The target is a flavin reductase family protein from Actinomycetes.

Target sequence: MTSPAHETVGAEHLRRLLRRWATTVTVVTAAGDGRPFGFTATSFTSVSLRPPVMSFCVDRGSSSWTMLREAEHVAVHVLDAGQADLARTFATRGIDRFAATGWRPGPYGVPLLPRSLAWLVCHVSARIPAGDHVIVLAEPLEAQIGDGSPLLYHDGQYAALA

Starting minibinder sequence: GGVVFDEKNLTKKDFKKLHKYFKRLGKKYLGSDEFEKQFDIDFKAFLKFYEKTKKKAKKKSSAYTSATYLKIFLLIVEVVFRFFAGIPFIN

A model of the two together, with the target as the first chain:
Amino acid sequence: MTSPAHETVGAEHLRRLLRRWATTVTVVTAAGDGRPFGFTATSFTSVSLRPPVMSFCVDRGSSSWTMLREAEHVAVHVLDAGQADLARTFATRGIDRFAATGWRPGPYGVPLLPRSLAWLVCHVSARIPAGDHVIVLAEPLEAQIGDGSPLLYHDGQYAALA
Amino acid sequence: GGVVFDEKNLTKKDFKKLHKYFKRLGKKYLGSDEFEKQFDIDFKAFLKFYEKTKKKAKKKSSAYTSATYLKIFLLIVEVVFRFFAGIPFIN
């Protein structure tokens, strides 16, 4: 019952707020049985500087999790503002995401994608269940940071800084 | 009031208090009994991770701080809240 002069925060208010919450867009890649796999993630964040630890989430019901369960290393690509089509490709189910996407083997055999704003090659140190997702802790081993502006995800849309 | 913790010296007991606090908030604002059950399962997994990594840290100099464990706990809270709010991360 919503009776006060001001409204308490309910589920609908939280949904609207979180939809307005901007996130960076990444593509996570790894190799399994000599084959590349990868997926778009908007959950990439820093956990610790000392030791350096980053995290991202993966849906437990996805084929990405099936492959990631065994991966010891991943690459995380922070996407550039011009890479919305790449983000869409790695979020689309049922296609060969690497068919038209240039890639090369990187350190530890992880697939590296071109033209990202930055990439980090990481060792996977933990997999922690959380709801319908798994939180993956990733310790950066190598990184390359380029120039440019980040791709953002906001209000269900890919966006760029103004 | 709110909940007061010394983030530099969080203990297992403090995380149990945080668990209870966020479970109450999630029930109030998300209106889902399924949330409470899932959050209990995920908190047990967090405690196993916490205890395992604290045990390892006593053998090495690069231990996770209480602030790091708090960040991981809060990430779990966010993921579970987003799931039950119907606004999961892209994956």

All structures and binding outcomes here are computed predictions, and none has been measured.

## Variant 1

Judged against the starting design, our first baseline, Y29R with L75T greatly diminishes predicted binding. In the baseline, binder Y29 in helix 1 rests on target G10 and shares a backbone hydrogen bond with target A11, while L75 in helix 3 meets target T45. The variant cannot be placed reliably. Making both positions more polar may remove useful packing, and the baseline stays.

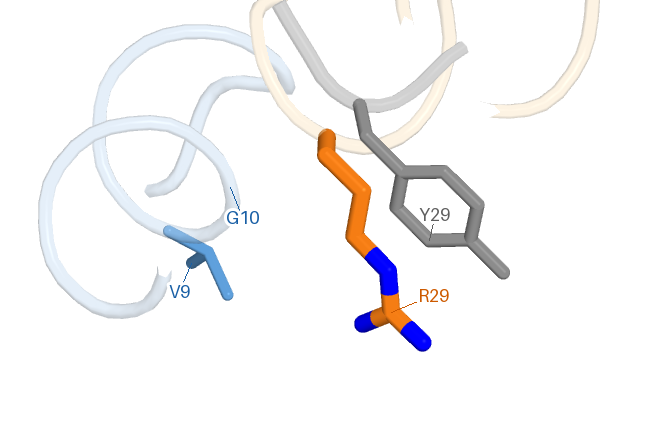
Y29R near target V9 and G10, with the old side chain gray, the new one orange and target residues blue. Only one of the repeated predictions is pictured each time, with dashes for its possible hydrogen bonds; the discussion ignores those that don't recur across predictions.

## Variant 2

With K71Q, I72V and R82Q, all in helix 3, the modelled complex seems about as tightly bound. The glutamines only graze target V47 and L18, which their predecessors pressed against, and binder position 72 shifts from target V47 to L137. Other contacts lapse too, but new hydrogen bonds from binder Y64 to target S125 and E139 may compensate. The replacements are not kept.

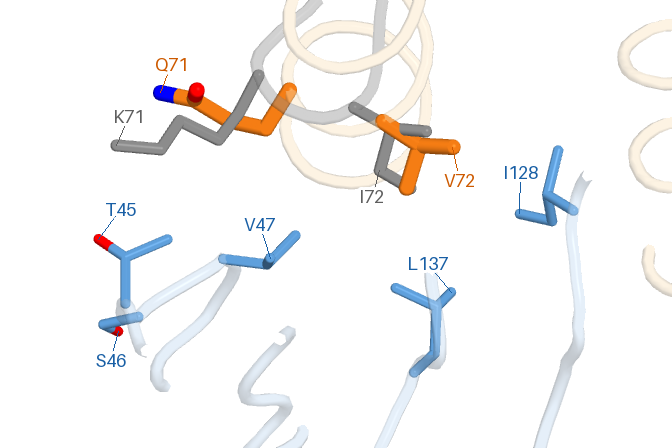
I72V and K71Q with target T45, S46, V47, I128 and L137.

## Variant 3

With D42M and K71R in place, the binder is predicted to bind far worse. In helix 2, binder D42 hydrogen-bonds to the backbone of target G131. Methionine still touches target A130 but cannot make that bond, a plausible cost. In helix 3, R71 gains a hydrogen bond to the backbone of target S46 without rescuing the pair, so the baseline stands.

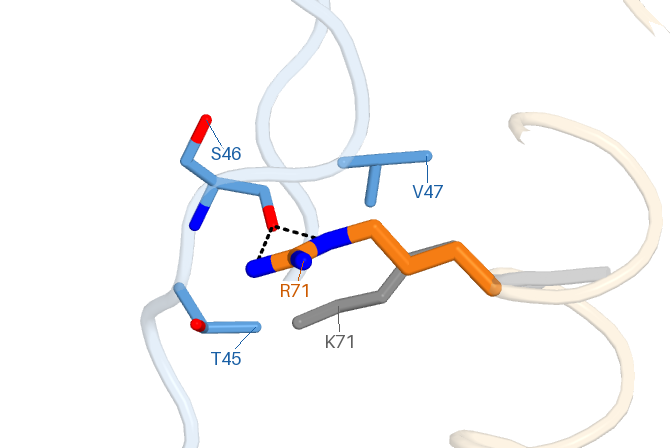
K71R beside target T45, S46 and V47.

## Variant 4

If F49W, K71F and I87S are made, binding is expected to be poorer. W49 in helix 2 covers the same nonpolar target residues as phenylalanine did (A126, I128 and L137), and F71 adds target T45. In the binder's C-terminal loop, the smaller S87 keeps target L18 but loses R15. Larger aromatics may not repay that loss, or may fit less well themselves. All three are dropped.

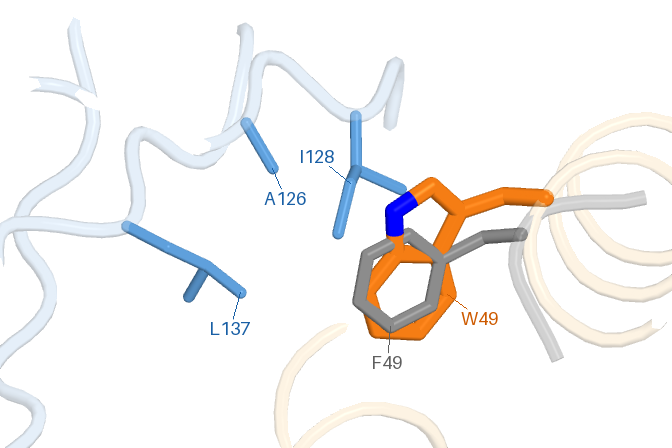
F49W against target A126, I128 and L137.

## Variant 5

T68V, I72D and V80A in the binder's helix 3 greatly weaken predicted binding. Originally, I72 lies against target V47, V80 meets target A130, and T68 skims target V47 and S48. No dependable bound arrangement emerges for the variant. Putting a charged aspartate against a nonpolar surface is a likely problem, though its effect is not isolated. The baseline is unchanged.

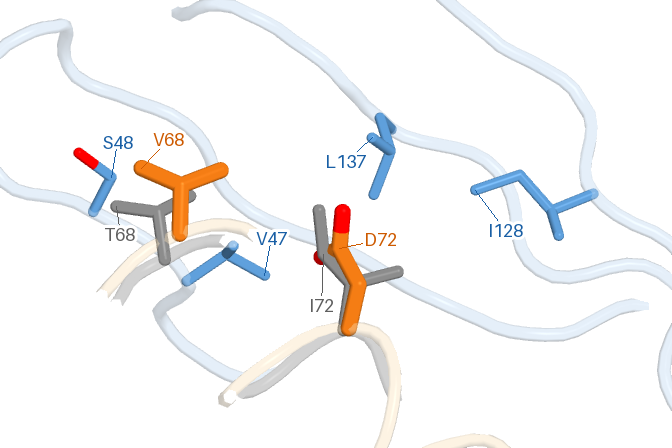
I72D and T68V laid onto the baseline's pose, with target V47, S48, I128 and L137.

## Variant 6

Judged against the baseline, L10V with Y29I improves predicted binding. Binder position 10, in a loop, makes no lasting target contact either way. I29 keeps the contact with target G10 and the backbone bond to A11, and adds target V9 and L14. A branched hydrocarbon plausibly suits these aliphatic neighbours, although L10V may also contribute. Both replacements enter the baseline.

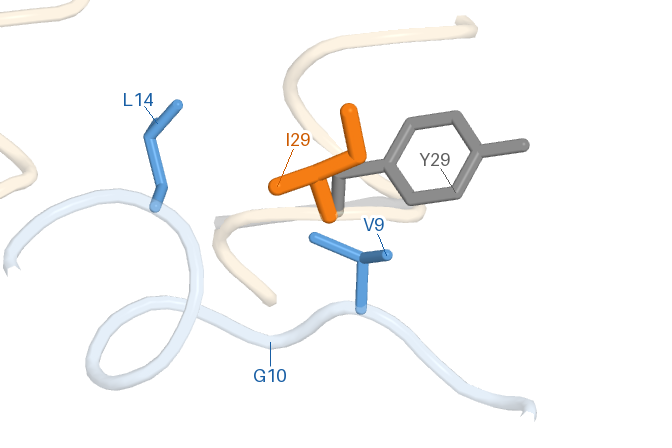
Y29I among target V9, G10 and L14.

## Variant 7

With A45S, K71A and P88A, the modelled complex seems more loosely bound. Binder position 45 in helix 2 now only brushes target P129, and the shortened A71 scarcely reaches target V47. Loop position 88 loses its faint contact with target H133. These small losses may add up, and removing proline may loosen the loop. The variant is set aside.

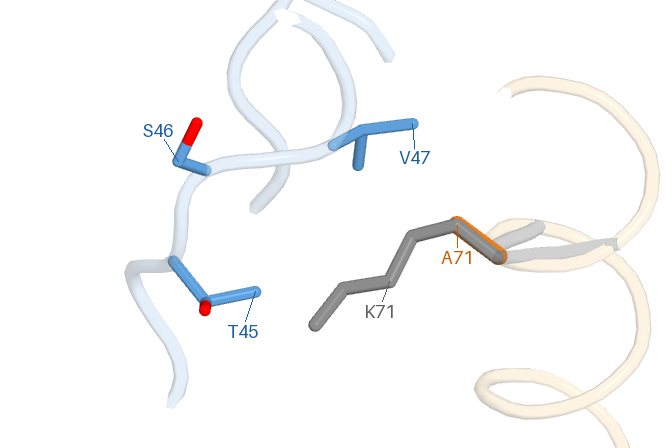
K71A beside target T45, S46 and V47.

## Variant 8

With I29W, V80A and F83I in place, the binder is predicted to bind about the same. W29 loses target G10 but retains V9 and L14, supporting the idea that these nonpolar partners matter. In helix 3, A80 lets go of target A130, and position 83 moves from target G131 and D132 to H133. New contacts between binder N91 and target D59 may offset the losses. The baseline stays.

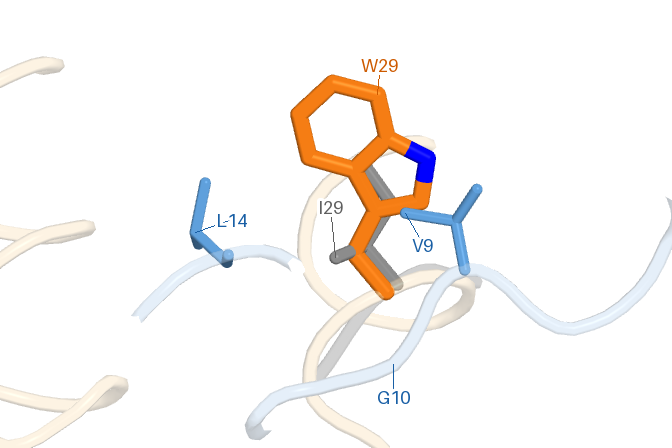
I29W with target V9, G10 and L14.

## Variant 9

If F49R, T68F and I76V are made, binding is expected to be far poorer. The variant has no trustworthy placement, so we reason from the baseline. Arginine would bring charge to target A126, I128 and L137. Phenylalanine cannot reproduce the hydrogen bond from binder T68 to target S48, and valine shortens a helix 3 side chain resting on target A130 and I135. None is retained.

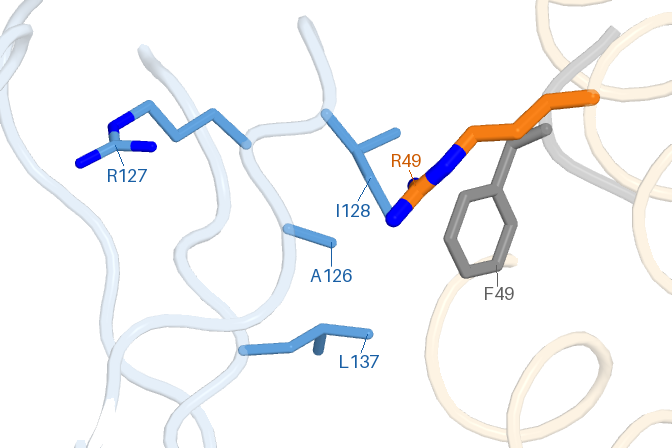
F49R laid onto the baseline's pose, with target A126, R127, I128 and L137.

## Variant 10

I76M, V79I and G86L in the binder sharply weaken predicted binding. M76 only skims target A130 and I135, where isoleucine sat closely. Nearby in helix 3, I79 adds target C57, while loop position 86 remains marginal to target R15. Binder I29 also loses target L14, and binder I72 loses target V47, so the new shapes may disturb how the binder sits. The baseline holds.

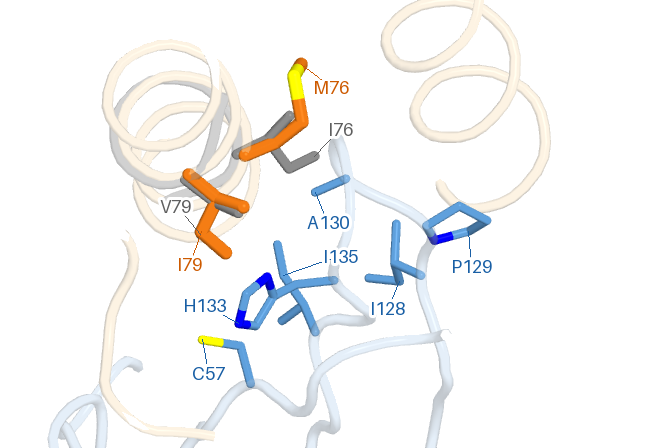
V79I and I76M with target C57, I128, P129, A130, H133 and I135.

## Variant 11

Judged against the baseline, K71A, F83K and I87L diminish predicted binding. Yet A71 still touches target V47, K83 forms a salt bridge with target D132, and L87 adds target R19. Binder V80 does lose target A130, but the contacts do not readily explain the decline. A new salt bridge is no guarantee of improvement, and the variant is dropped.

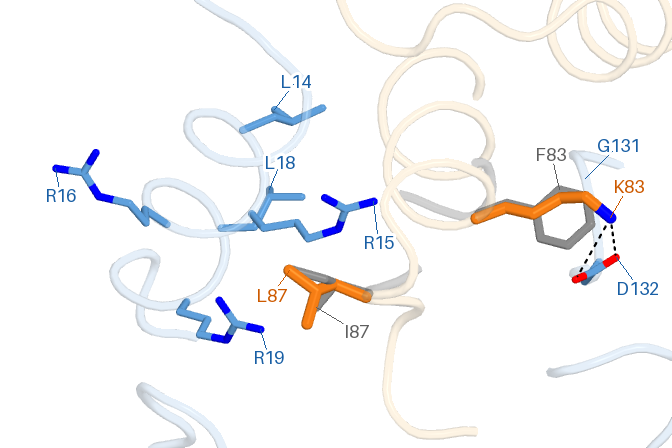
I87L and F83K with target R15, L18, R19, G131 and D132.

## Variant 12

With Q38S, F49M and L75I, the modelled complex seems more loosely bound. In helix 2, the short S38 hardly reaches target G131. M49 leaves target A126 and L137 and only grazes I128, suggesting that a flexible chain covers this patch less well than a ring. I75 keeps target T45 and adds I135, but the set is not adopted.

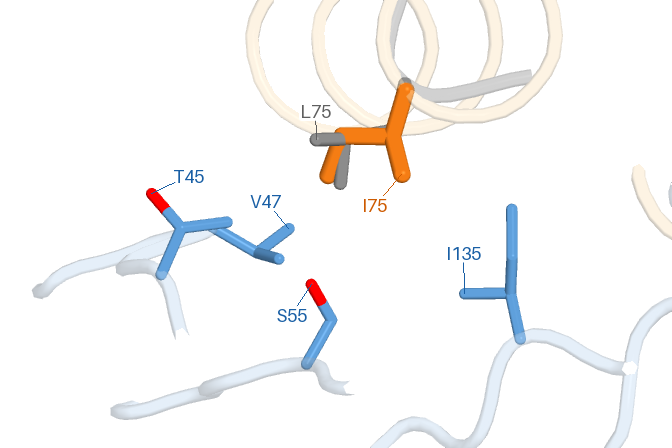
L75I near target T45, V47, S55 and I135.

## Variant 13

With D42N and F83S in place, the binder is predicted to bind about as well. N42 preserves the hydrogen bond to the backbone of target G131 and adds one to that of P129. S83 trades the ring's packing for a hydrogen bond to target D132. Negative charge at binder position 42 thus appears dispensable in this pairing. The baseline remains.

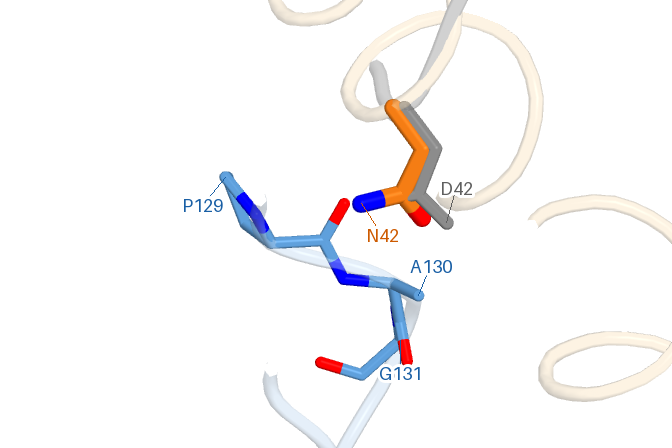
D42N beside target P129, A130 and G131.

## Variant 14

If D42N, V79I and F83L are made, binding is expected to be far poorer. N42 still bonds to target G131, but L83 has only a glancing contact with target D132. I79 again reaches target C57, while binder positions 76, 79 and 80 all lose target A130. Both variants containing V79I fare badly, so its extra bulk may displace helix 3. Nothing is carried forward.

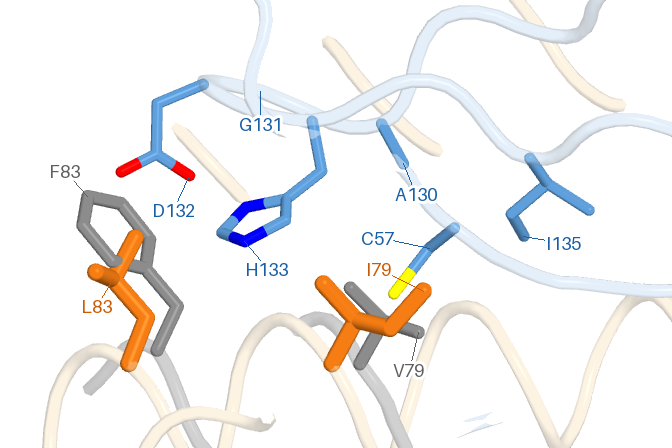
V79I and F83L with target C57, A130, G131, D132, H133 and I135.

## Variant 15

I41K, S62L and F83Q in the binder strengthen predicted binding. Binder positions 41, in helix 2, and 62, in a loop, have no persistent target contact before or after. Q83 maintains the packing against target G131 and D132 and adds a hydrogen bond to the D132 backbone. Glutamine's length and amide tip plausibly allow both, although the other replacements may help indirectly. All three join the baseline.

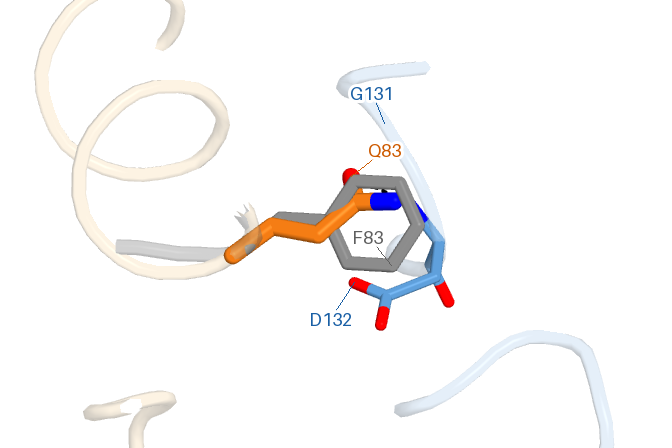
F83Q against target G131 and D132.

## Variant 16

Judged against the new baseline, Q38T, K60G and V79P leave predicted binding essentially unchanged. T38 draws back from target G131, and binder loop position 60 stays out of the interface. P79 keeps target A130 but gives up H133 and I135. Proline also tends to disrupt helices, and the contacts do not clearly explain the tolerance. The baseline is kept.

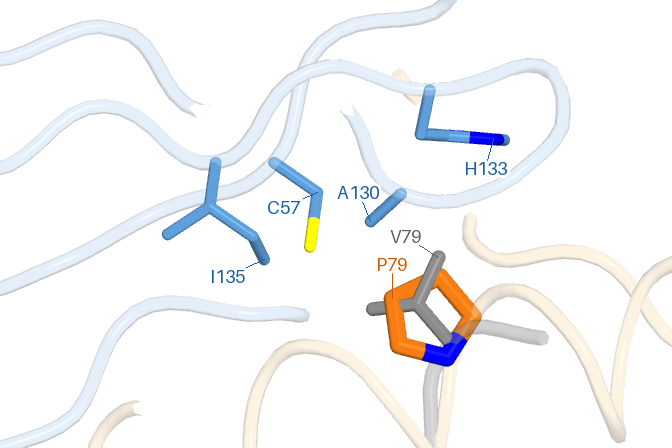
V79P with target C57, A130, H133 and I135.

## Variant 17

With D42E and K71Q, the modelled complex seems much more loosely bound. E42 hydrogen-bonds to the target backbone at A130 and G131, and Q71 still meets target V47. However, binder A45 loses target P129, and binder L75 moves from target T45 to I135. Since variant 2 tolerates K71Q, the longer glutamate is the likelier cause, perhaps by shifting helix 2. Neither is kept.

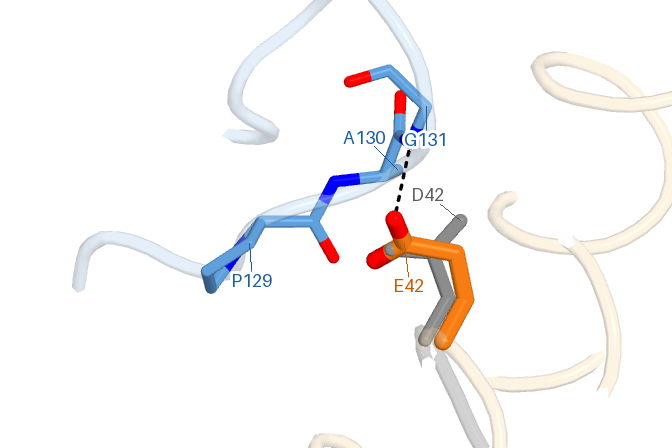
D42E beside target P129, A130 and G131.

## Variant 18

With D42L, F89T and I90H in place, the binder is predicted to bind far worse. In the baseline's C-terminal loop, F89 lies on target T42 and S43, while I90 contacts target T40, T42 and Y153 and hydrogen-bonds to T42 through its backbone. The variant's position on the target is uncertain. It plausibly sacrifices this hydrophobic packing along with the bond from binder D42 to target G131, and it is discarded.

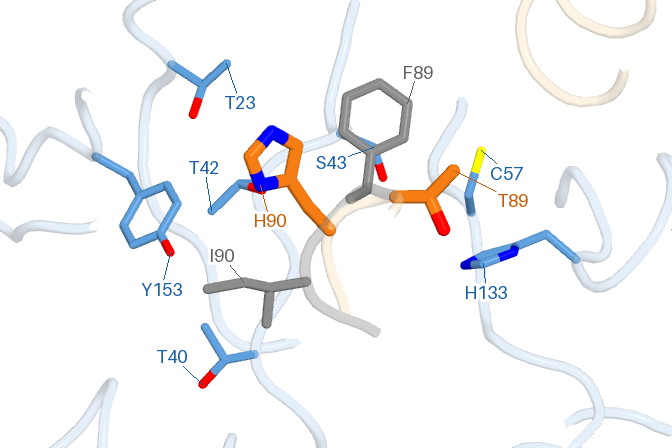
I90H and F89T with target T23, T40, T42, S43, C57, H133 and Y153.

## What the predictions favor

The best design is variant 15, carrying L10V, Y29I, I41K, S62L and F83Q. It is predicted to bind far better than the start, with a confidently modelled interface.

Final sequence: GGVVFDEKNVTKKDFKKLHKYFKRLGKKILGSDEFEKQFDKDFKAFLKFYEKTKKKAKKKSLAYTSATYLKIFLLIVEVVFRQFAGIPFIN

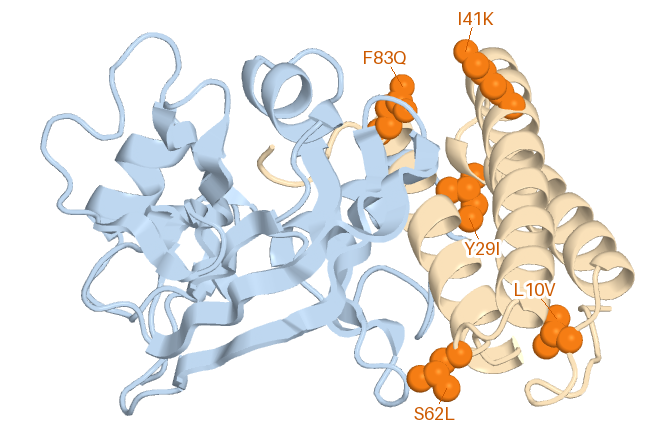
The final complex, with the target pale blue, the binder pale orange and side chains that differ from the start as orange spheres.

Because replacements always come in groups, preferences at single positions are inferences. The predictions favor a hydrophobic side chain at binder position 29 that reaches target V9 and L14, and phenylalanine at 49 over target A126, I128 and L137. They favor keeping binder I72, L75, I76 and V79 against target V47, T45, A130 and I135, with binder F89 and I90 around target T42.

At the target's G131–D132 loop, they favor hydrogen bonding at the proper reach: a short aspartate, or possibly asparagine, at binder position 42, and glutamine at 83. In the binder, they argue against charge at 29, 49 or 72, longer or nonpolar side chains at 42, isoleucine at 79, and polar replacements at 89 and 90.